# Shaping a minibinder for a gp18 domain protein

## The starting interface

Our target was a cyanophage baseplate Pam3 plug gp18 domain-containing protein from Myxococcia, possibly just one domain of it.

Target sequence: MIFTVPCTPDGASRWTQTSALDGVNFVLTFDWNQRMGRWMLSLADSRGGAIRSGMILNVDVPLLRGVVDSRRPRGELVVMDASGAGDLDPGFSDLGSRFLLLYLDAAELGR

The starting binder, 75 residues long: DDDDDDYITINVSEKAFDTLADIFAYYGDVEVKEVDYKGDRYLLIGSKNSYLAFNLNTGKFSTDKKEYREILKAQ

The predicted pose of the binder on its target:
């Protein structure tokens, strides 16, 4: 299945949430880098052990492809522009609205 | 049937379907088909247990298995 990972910053420039990905809980930290004008995502296991930090959220970039850590989610994370324009990456106010963080689960990928 | 599946229907750019196909191909074997259906051209991305329909004319991306099957049947 492909589903939206909820991103509800409520005006915060940094927040942490727990998301279930393929039935396993992961800790996701979202951090707005004002200098770059980009959201950053950090991924940790359920105990807070870092798996991959500081991933820049650009549209149409698979985030987990190069992560060789065996604890990583077995699916894939990617940000897509739900407006169809495809001309921008997520801004401060539109991550989770125009720009959706999608998870393609293990079954979806044939794994 | 399909109303028990969570599915997404959104508009995305043409680049997005290339990215989805590349993701599927990276993780396993994938079959990609282009078909015409009701005047629009579709890209169907199928894996062992998953099927996606992408309308190349509208940019509409859907994970609805019923829609995928209907488009494939009308080939």
């Amino acid at each position: 299945m492909i589903f939206t990972v909820p991103c509800t910053p409520d005006g915060a420039s940094r927040w942490t949430q727990t998301s279930a990905l393929d039935g396993v809980n992961f800790v996701l930290t979202f951090d707005w880098n004002q200098r770059m004008g980009r959201w950053m995502l950090s991924l940790a296991d359920s105990r807070g052990g870092a798996i991959r930090s500081g991933m820049i959220l650009n549209v149409d970039v698979p985030l987990l492809r190069g992560v060789v850590d065996s604890r990583r989610p077995r699916g894939e994370l990617v940000v897509m522009d739900a407006s169809g324009a495809g001309d921008l990456d997520p801004g401060f106010s539109d991550l989770g609205s125009r720009f959706l963080l999608l998870y393609l689960d293990a079954a979806e990928l044939g794994r | 049937d399909d109303d028990d599946d969570d599915y997404i229907t959104i508009n995305v750019s043409e680049k997005a379907f290339d990215t989805l196909a590349d993701i599927f191909a990276y993780y396993g074997d994938v079959e990609v088909k282009e078909v015409d259906y009701k005047g629009d051209r579709y890209l169907l991305i199928g894996s062992k247990n998953s099927y996606l329909a992408f309308n190349l004319n509208t940019g509409k991306f859907s994970t609805d298995k019923k829609e995928y099957r209907e488009i494939l049947k009308a080939q």

Every structure and binding effect here was computed, and none was measured.

The binder laid its first helix across the target. A16 and L20 rested on target M80, I23 on target P62, E76 and V78, and F24 on target E108 and L109. Alongside, D22 formed a salt bridge with target R65, and S50 hydrogen-bonded to target E108.

Each mutant was built on the best design so far, the incumbent, and compared with it. Residues belong to the binder unless assigned to the target.

## The helix and the first strand

The first mutant combined A16P, L20P, F24L and Y27R along the helix. Besides the contacts just described, this changed Y27, which hydrogen-bonded to target R72 and E76 and leaned on target L109 and R111. The set was expected to reduce affinity sharply, and no reliable pose emerged. Proline cannot donate a backbone hydrogen bond, so two prolines may have broken the helix.

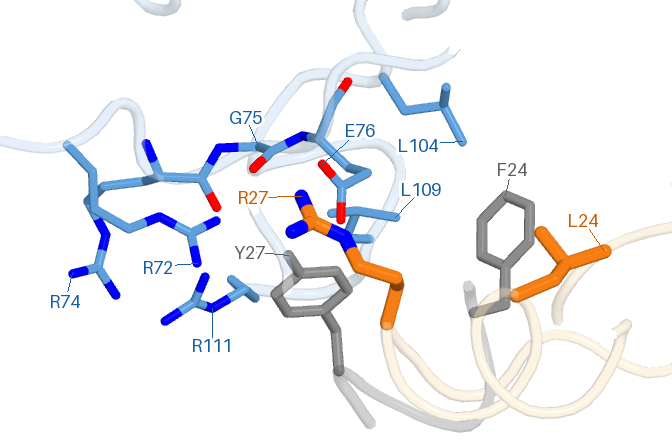
Y27R and F24L overlaid on the starting pose near target R72, E76 and L109, with old side chains gray, new ones orange and target residues blue. The close-ups each come from a single predicted structure, whose polar contacts are dashed; the text counts only contacts that most of the models share.

Next came I8L, N11T, V12I and A16S. I8 had grazed target I2, T4 and L102, N11 and V12 had skimmed the target's D81–G84 stretch, and A16 lay on target M80. Together they were expected to enhance affinity greatly, and all four entered the incumbent. L8 now packed on target L102 and I12 on target M80, while S16 kept its packing and added a hydrogen bond to target D60. Fuller nonpolar contact and the new bond probably outweighed small losses at I10 and Y26, though no single mutation could be credited.

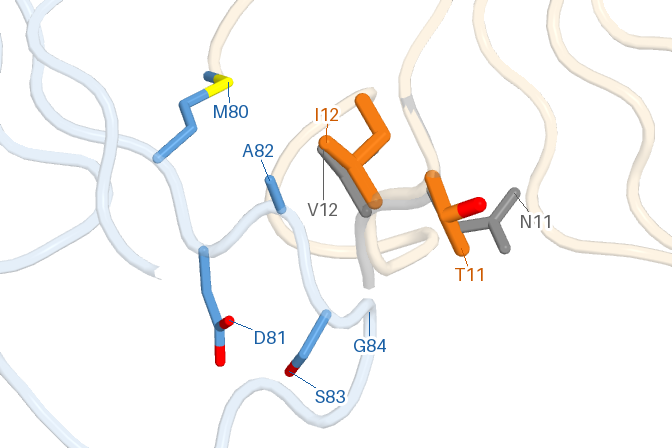
N11T and V12I beside target M80 through G84.

Y26D replaced a helix tyrosine that lay against target R65. Predicted affinity hardly moved, and the tyrosine stayed. The aspartate made a salt bridge with that arginine, but Y27 lost both hydrogen bonds, so gain and loss may have cancelled.

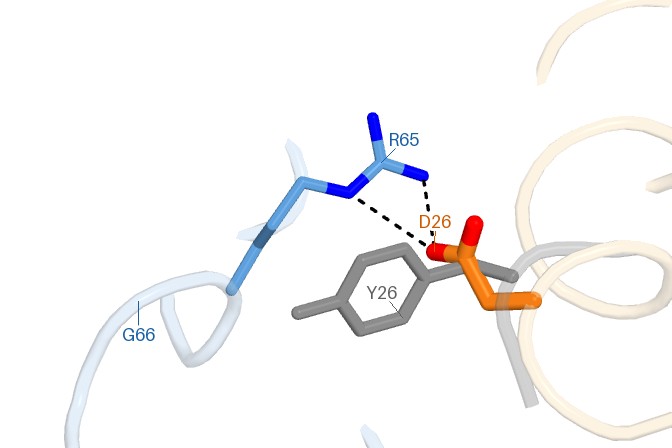
Y26D with target R65 and G66.

## The loops and the nonpolar patch

L8A, I12Q, D22L and N49E altered two loop residues packed on target L102 and M80, the salt bridge to target R65, and a loop residue brushing target E108. A steep reduction in affinity was expected, and the mutant found no dependable placement. Losing nonpolar bulk and a charge pair at once was a plausible cause.

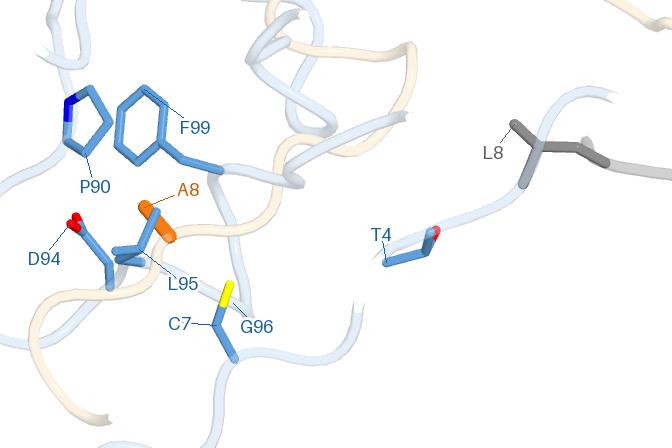
L8A overlaid on the incumbent's pose, with target T4, C7 and F99.

Another mutant carried L8I, L20F, N49E and F61Y. L8 sat on target L102 and L20 on target M80 and L104, while N49 and F61 only grazed target E108 and I2, respectively. It was expected to reduce affinity substantially. F20 kept the same partners, but I8 shifted to target I2, and I12 and L52 lost their packing. Despite new contacts from I10, T11 and Y26, the altered shapes may have fitted the patch less well.

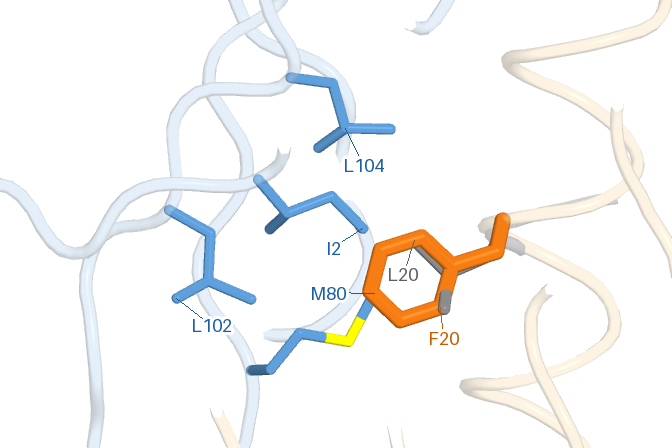
L20F among target I2, M80, L102 and L104.

Then came L8Q, T11N, Y51K and T63Y. L8 packed on target L102 and T63 on target I2, whereas T11 and Y51 lightly met the target's D81–G84 stretch and E108, respectively. These were expected to reduce affinity markedly. Q8 no longer reached target L102, K51 had no stable partner, and the other two kept similar contacts. A polar amide in place of the leucine was one likely cost.

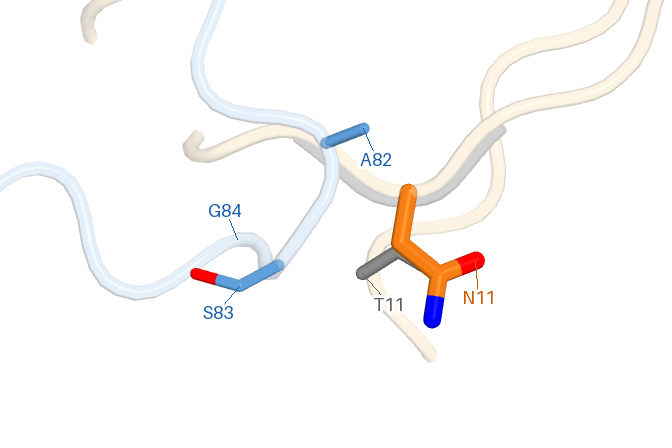
T11N next to target A82, S83 and G84.

## Along the helix face

S13F, T19V, I23D and Y27E changed a loop serine near target G84 and three helix residues. T19 rested on target D60 and M80, I23 on target P62, E76 and V78, and Y27 bonded to target R72 and E76. The expected result was a large reduction in affinity, with no credible pose. Two new carboxylates near target E76 could have been repelled, one of them also displacing nonpolar packing.

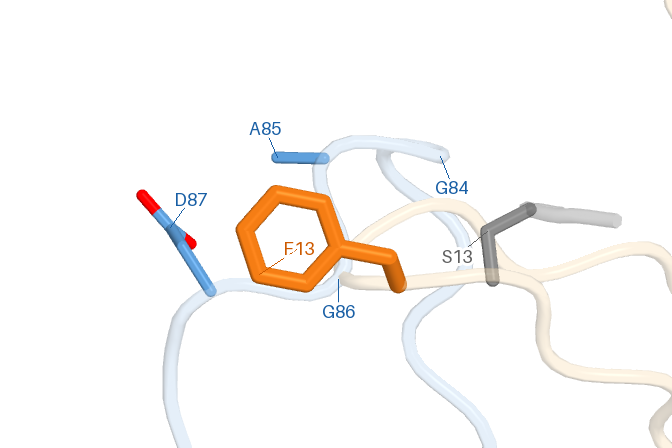
S13F overlaid on the incumbent's pose, beside target G84 through D87.

In the mutant with D6N, T11N, I12V and F24Y, D6 had lacked a steady partner and T11 had skimmed the target loop around G84. I12 had packed on target M80, and F24 on target L104, E108 and L109. Here affinity was expected to drop a long way. Yet N6 reached target M1, N11 made a backbone hydrogen bond with target G84, V12 kept its packing, and Y24 added a bond to target E108. The contacts did not explain the loss.

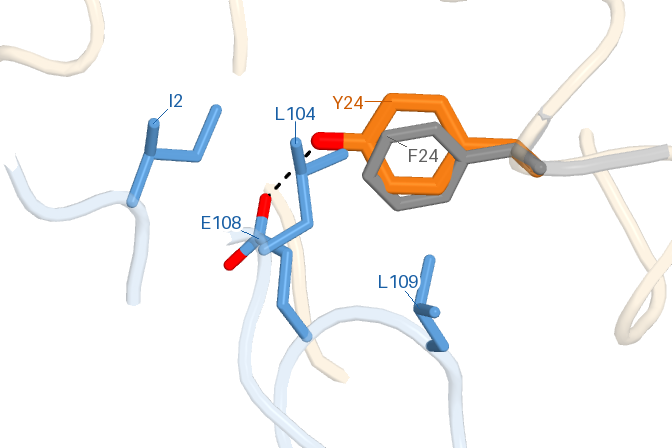
F24Y with target I2, L104, E108 and L109.

L20A, on its own, shortened the helix leucine lying on target M80 and L104. That was expected to reduce affinity severely, and the binder no longer docked convincingly. A methyl group probably could not fill the space over those nonpolar residues, which pointed to L20 as an anchor.

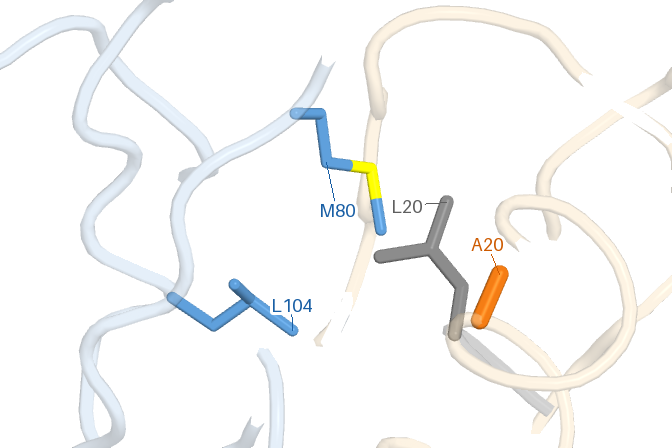
L20A overlaid on the incumbent's pose, facing target M80 and L104.

L8Q, I10D, I23M and F61H followed. L8 packed on target L102 and I23 on target P62, E76 and V78, while I10 brushed target L100 and L102, and F61 target I2. Again, a major reduction in affinity was expected, and the pose was unresolved. Bringing polar or charged groups to the target's leucines seemed a likely problem.

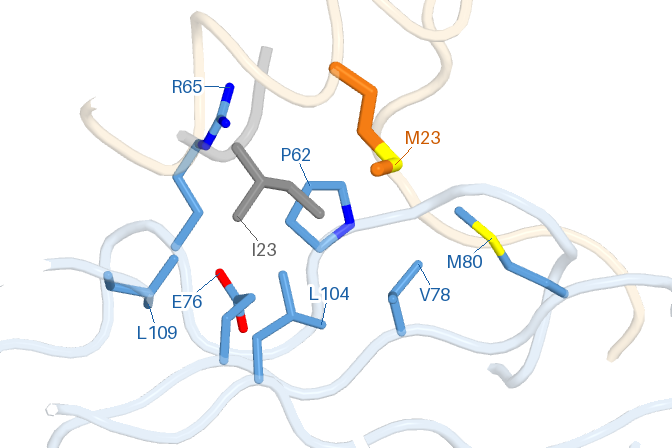
I23M overlaid on the incumbent's pose, near target P62, E76 and V78.

## The edges of the site

F24L was now tested alone, replacing the ring that lay on target L104, E108 and L109. It was expected to enhance affinity, and it joined the incumbent. L24 packed only on target E108, and Y27 lost its two hydrogen bonds, so the contacts offered no clear explanation. Perhaps the smaller side chain let the helix settle more comfortably. In the first mutant, the accompanying mutations had apparently masked this benefit.

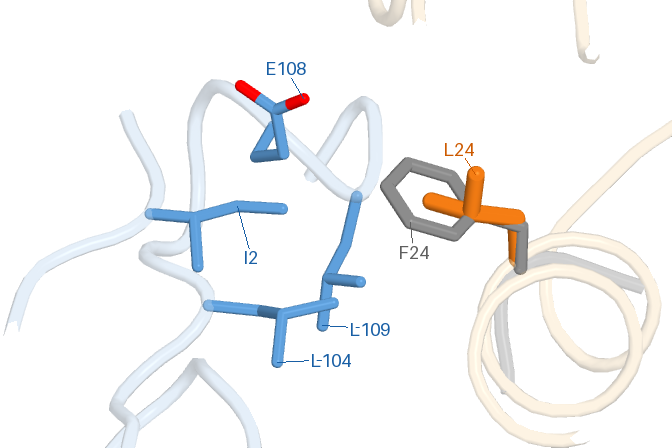
F24L beside target L104, E108 and L109.

The next set was T19V, K33E, G59K and T63S. T19 lay on target D60 and M80 and T63 on target I2, while the strand residues K33 and G59 had no steady contact. An enhancement in affinity was expected, and all four were kept. V19 held the same partners, and K59 packed on target G84 and hydrogen-bonded to its backbone. E33 remained unengaged and S63 loosened its contact, while D6 and L8 picked up target M1 and I2. The lysine's reach and the less polar valine may both have helped.

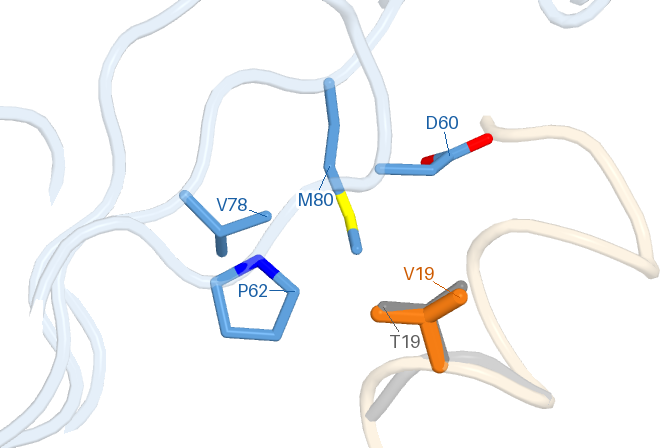
T19V with target D60, P62, V78 and M80.

S50Y enlarged the loop serine that touched and hydrogen-bonded to target E108. This single mutation was expected to reduce affinity heavily. The tyrosine packed on target M1, I2 and L109 and bonded to the backbone of target D105, but the link to target E108 was gone. A small hydroxyl partner apparently suited this spot better than a bulky ring.

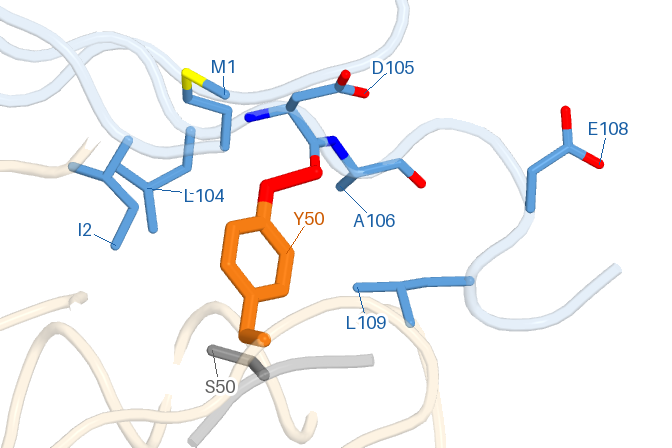
S50Y among target M1, I2, D105, E108 and L109.

## The helix and the N-terminal loop

D4E, S16G, L24P and Y27F came together. D4 had no regular partner, S16 bonded to target D60, L24 by now only grazed target E108 and L109, and Y27 rested on target L109 and R111. They were expected to reduce affinity drastically, and no trustworthy pose remained. Glycine and proline both tend to destabilize helices, and G16 could not make the serine's side-chain bond.

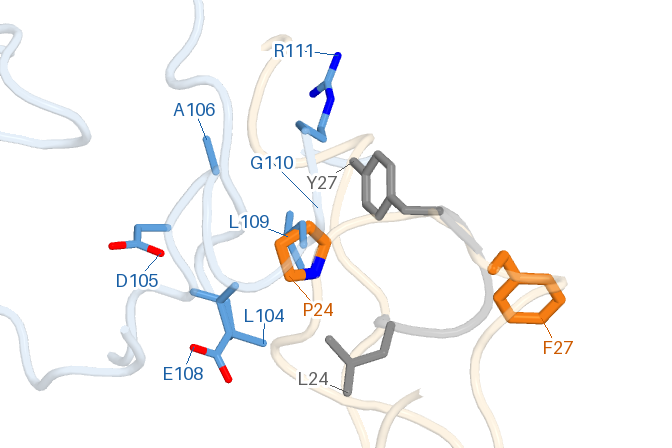
Y27F and L24P overlaid on the incumbent's pose, near target E108, L109 and R111.

S13H, V19W, I23K and Y27W replaced a serine skimming target G84 and G86, the valine on target D60 and M80, the isoleucine on target P62, E76 and V78, and the tyrosine on target L109 and R111. The expected reduction in affinity was large, and the binder's placement was uncertain. Two tryptophans may have crowded the helix face while lysine brought charge to a partly nonpolar site.

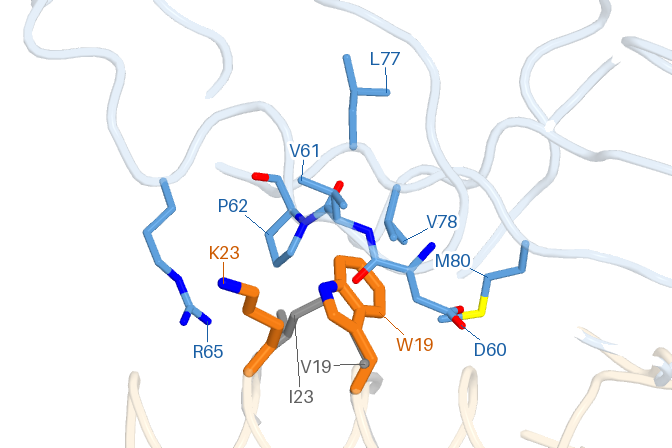
V19W and I23K overlaid on the incumbent's pose, with target D60, P62, V78 and M80.

D6N removed the charge from a loop residue touching target M1. Affinity was expected to stay about level, and D6 was retained. The asparagine made the same contact, suggesting that charge mattered little here.

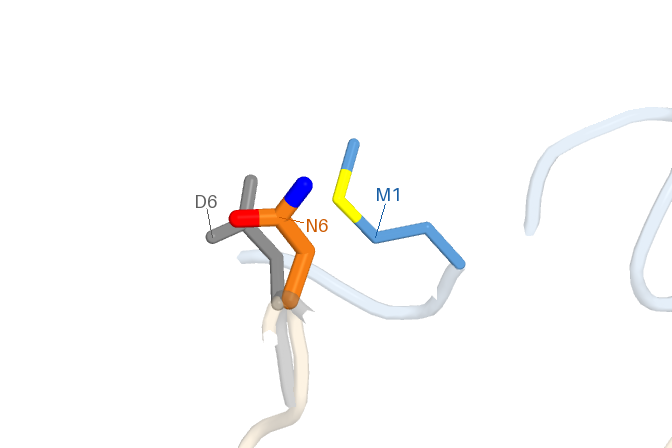
D6N beside target M1.

## What this target wants

The best design carried I8L, N11T, V12I, A16S, T19V, F24L, K33E, G59K and T63S. It had a confidently modelled interface and was expected to enhance affinity greatly over the start.

Final sequence: DDDDDDYLTITISEKSFDVLADILAYYGDVEVEEVDYKGDRYLLIGSKNSYLAFNLNTKKFSSDKKEYREILKAQ

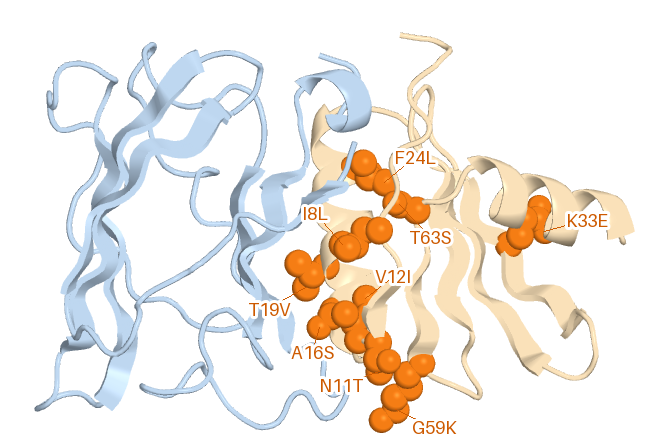
The final complex, with the target pale blue, the binder pale orange and side chains that differ from the start as orange spheres.

The predictions favored medium-sized aliphatic side chains over the target's nonpolar patch: I12, V19 and L20 on target M80, L8 and I10 on target L102, L52 on target I2, and I23 on target P62 and V78. The evidence was most direct for L20, and at position 24 leucine was preferred to phenylalanine.

Around that patch, they favored serines at 16 and 50 for target D60 and E108, D22 for target R65, and K59 for the backbone of target G84. Y27 stayed on target L109 and R111, though its hydrogen bonds appeared dispensable. Positions 6 and 26 each tolerated a change of charge.

They disfavored alanine at 20 and tyrosine at 50. On the weaker evidence of combined mutations, they also argued against proline or glycine in the helix, tryptophans on its binding face, and polar or charged side chains at 8, 10, 12 and 23.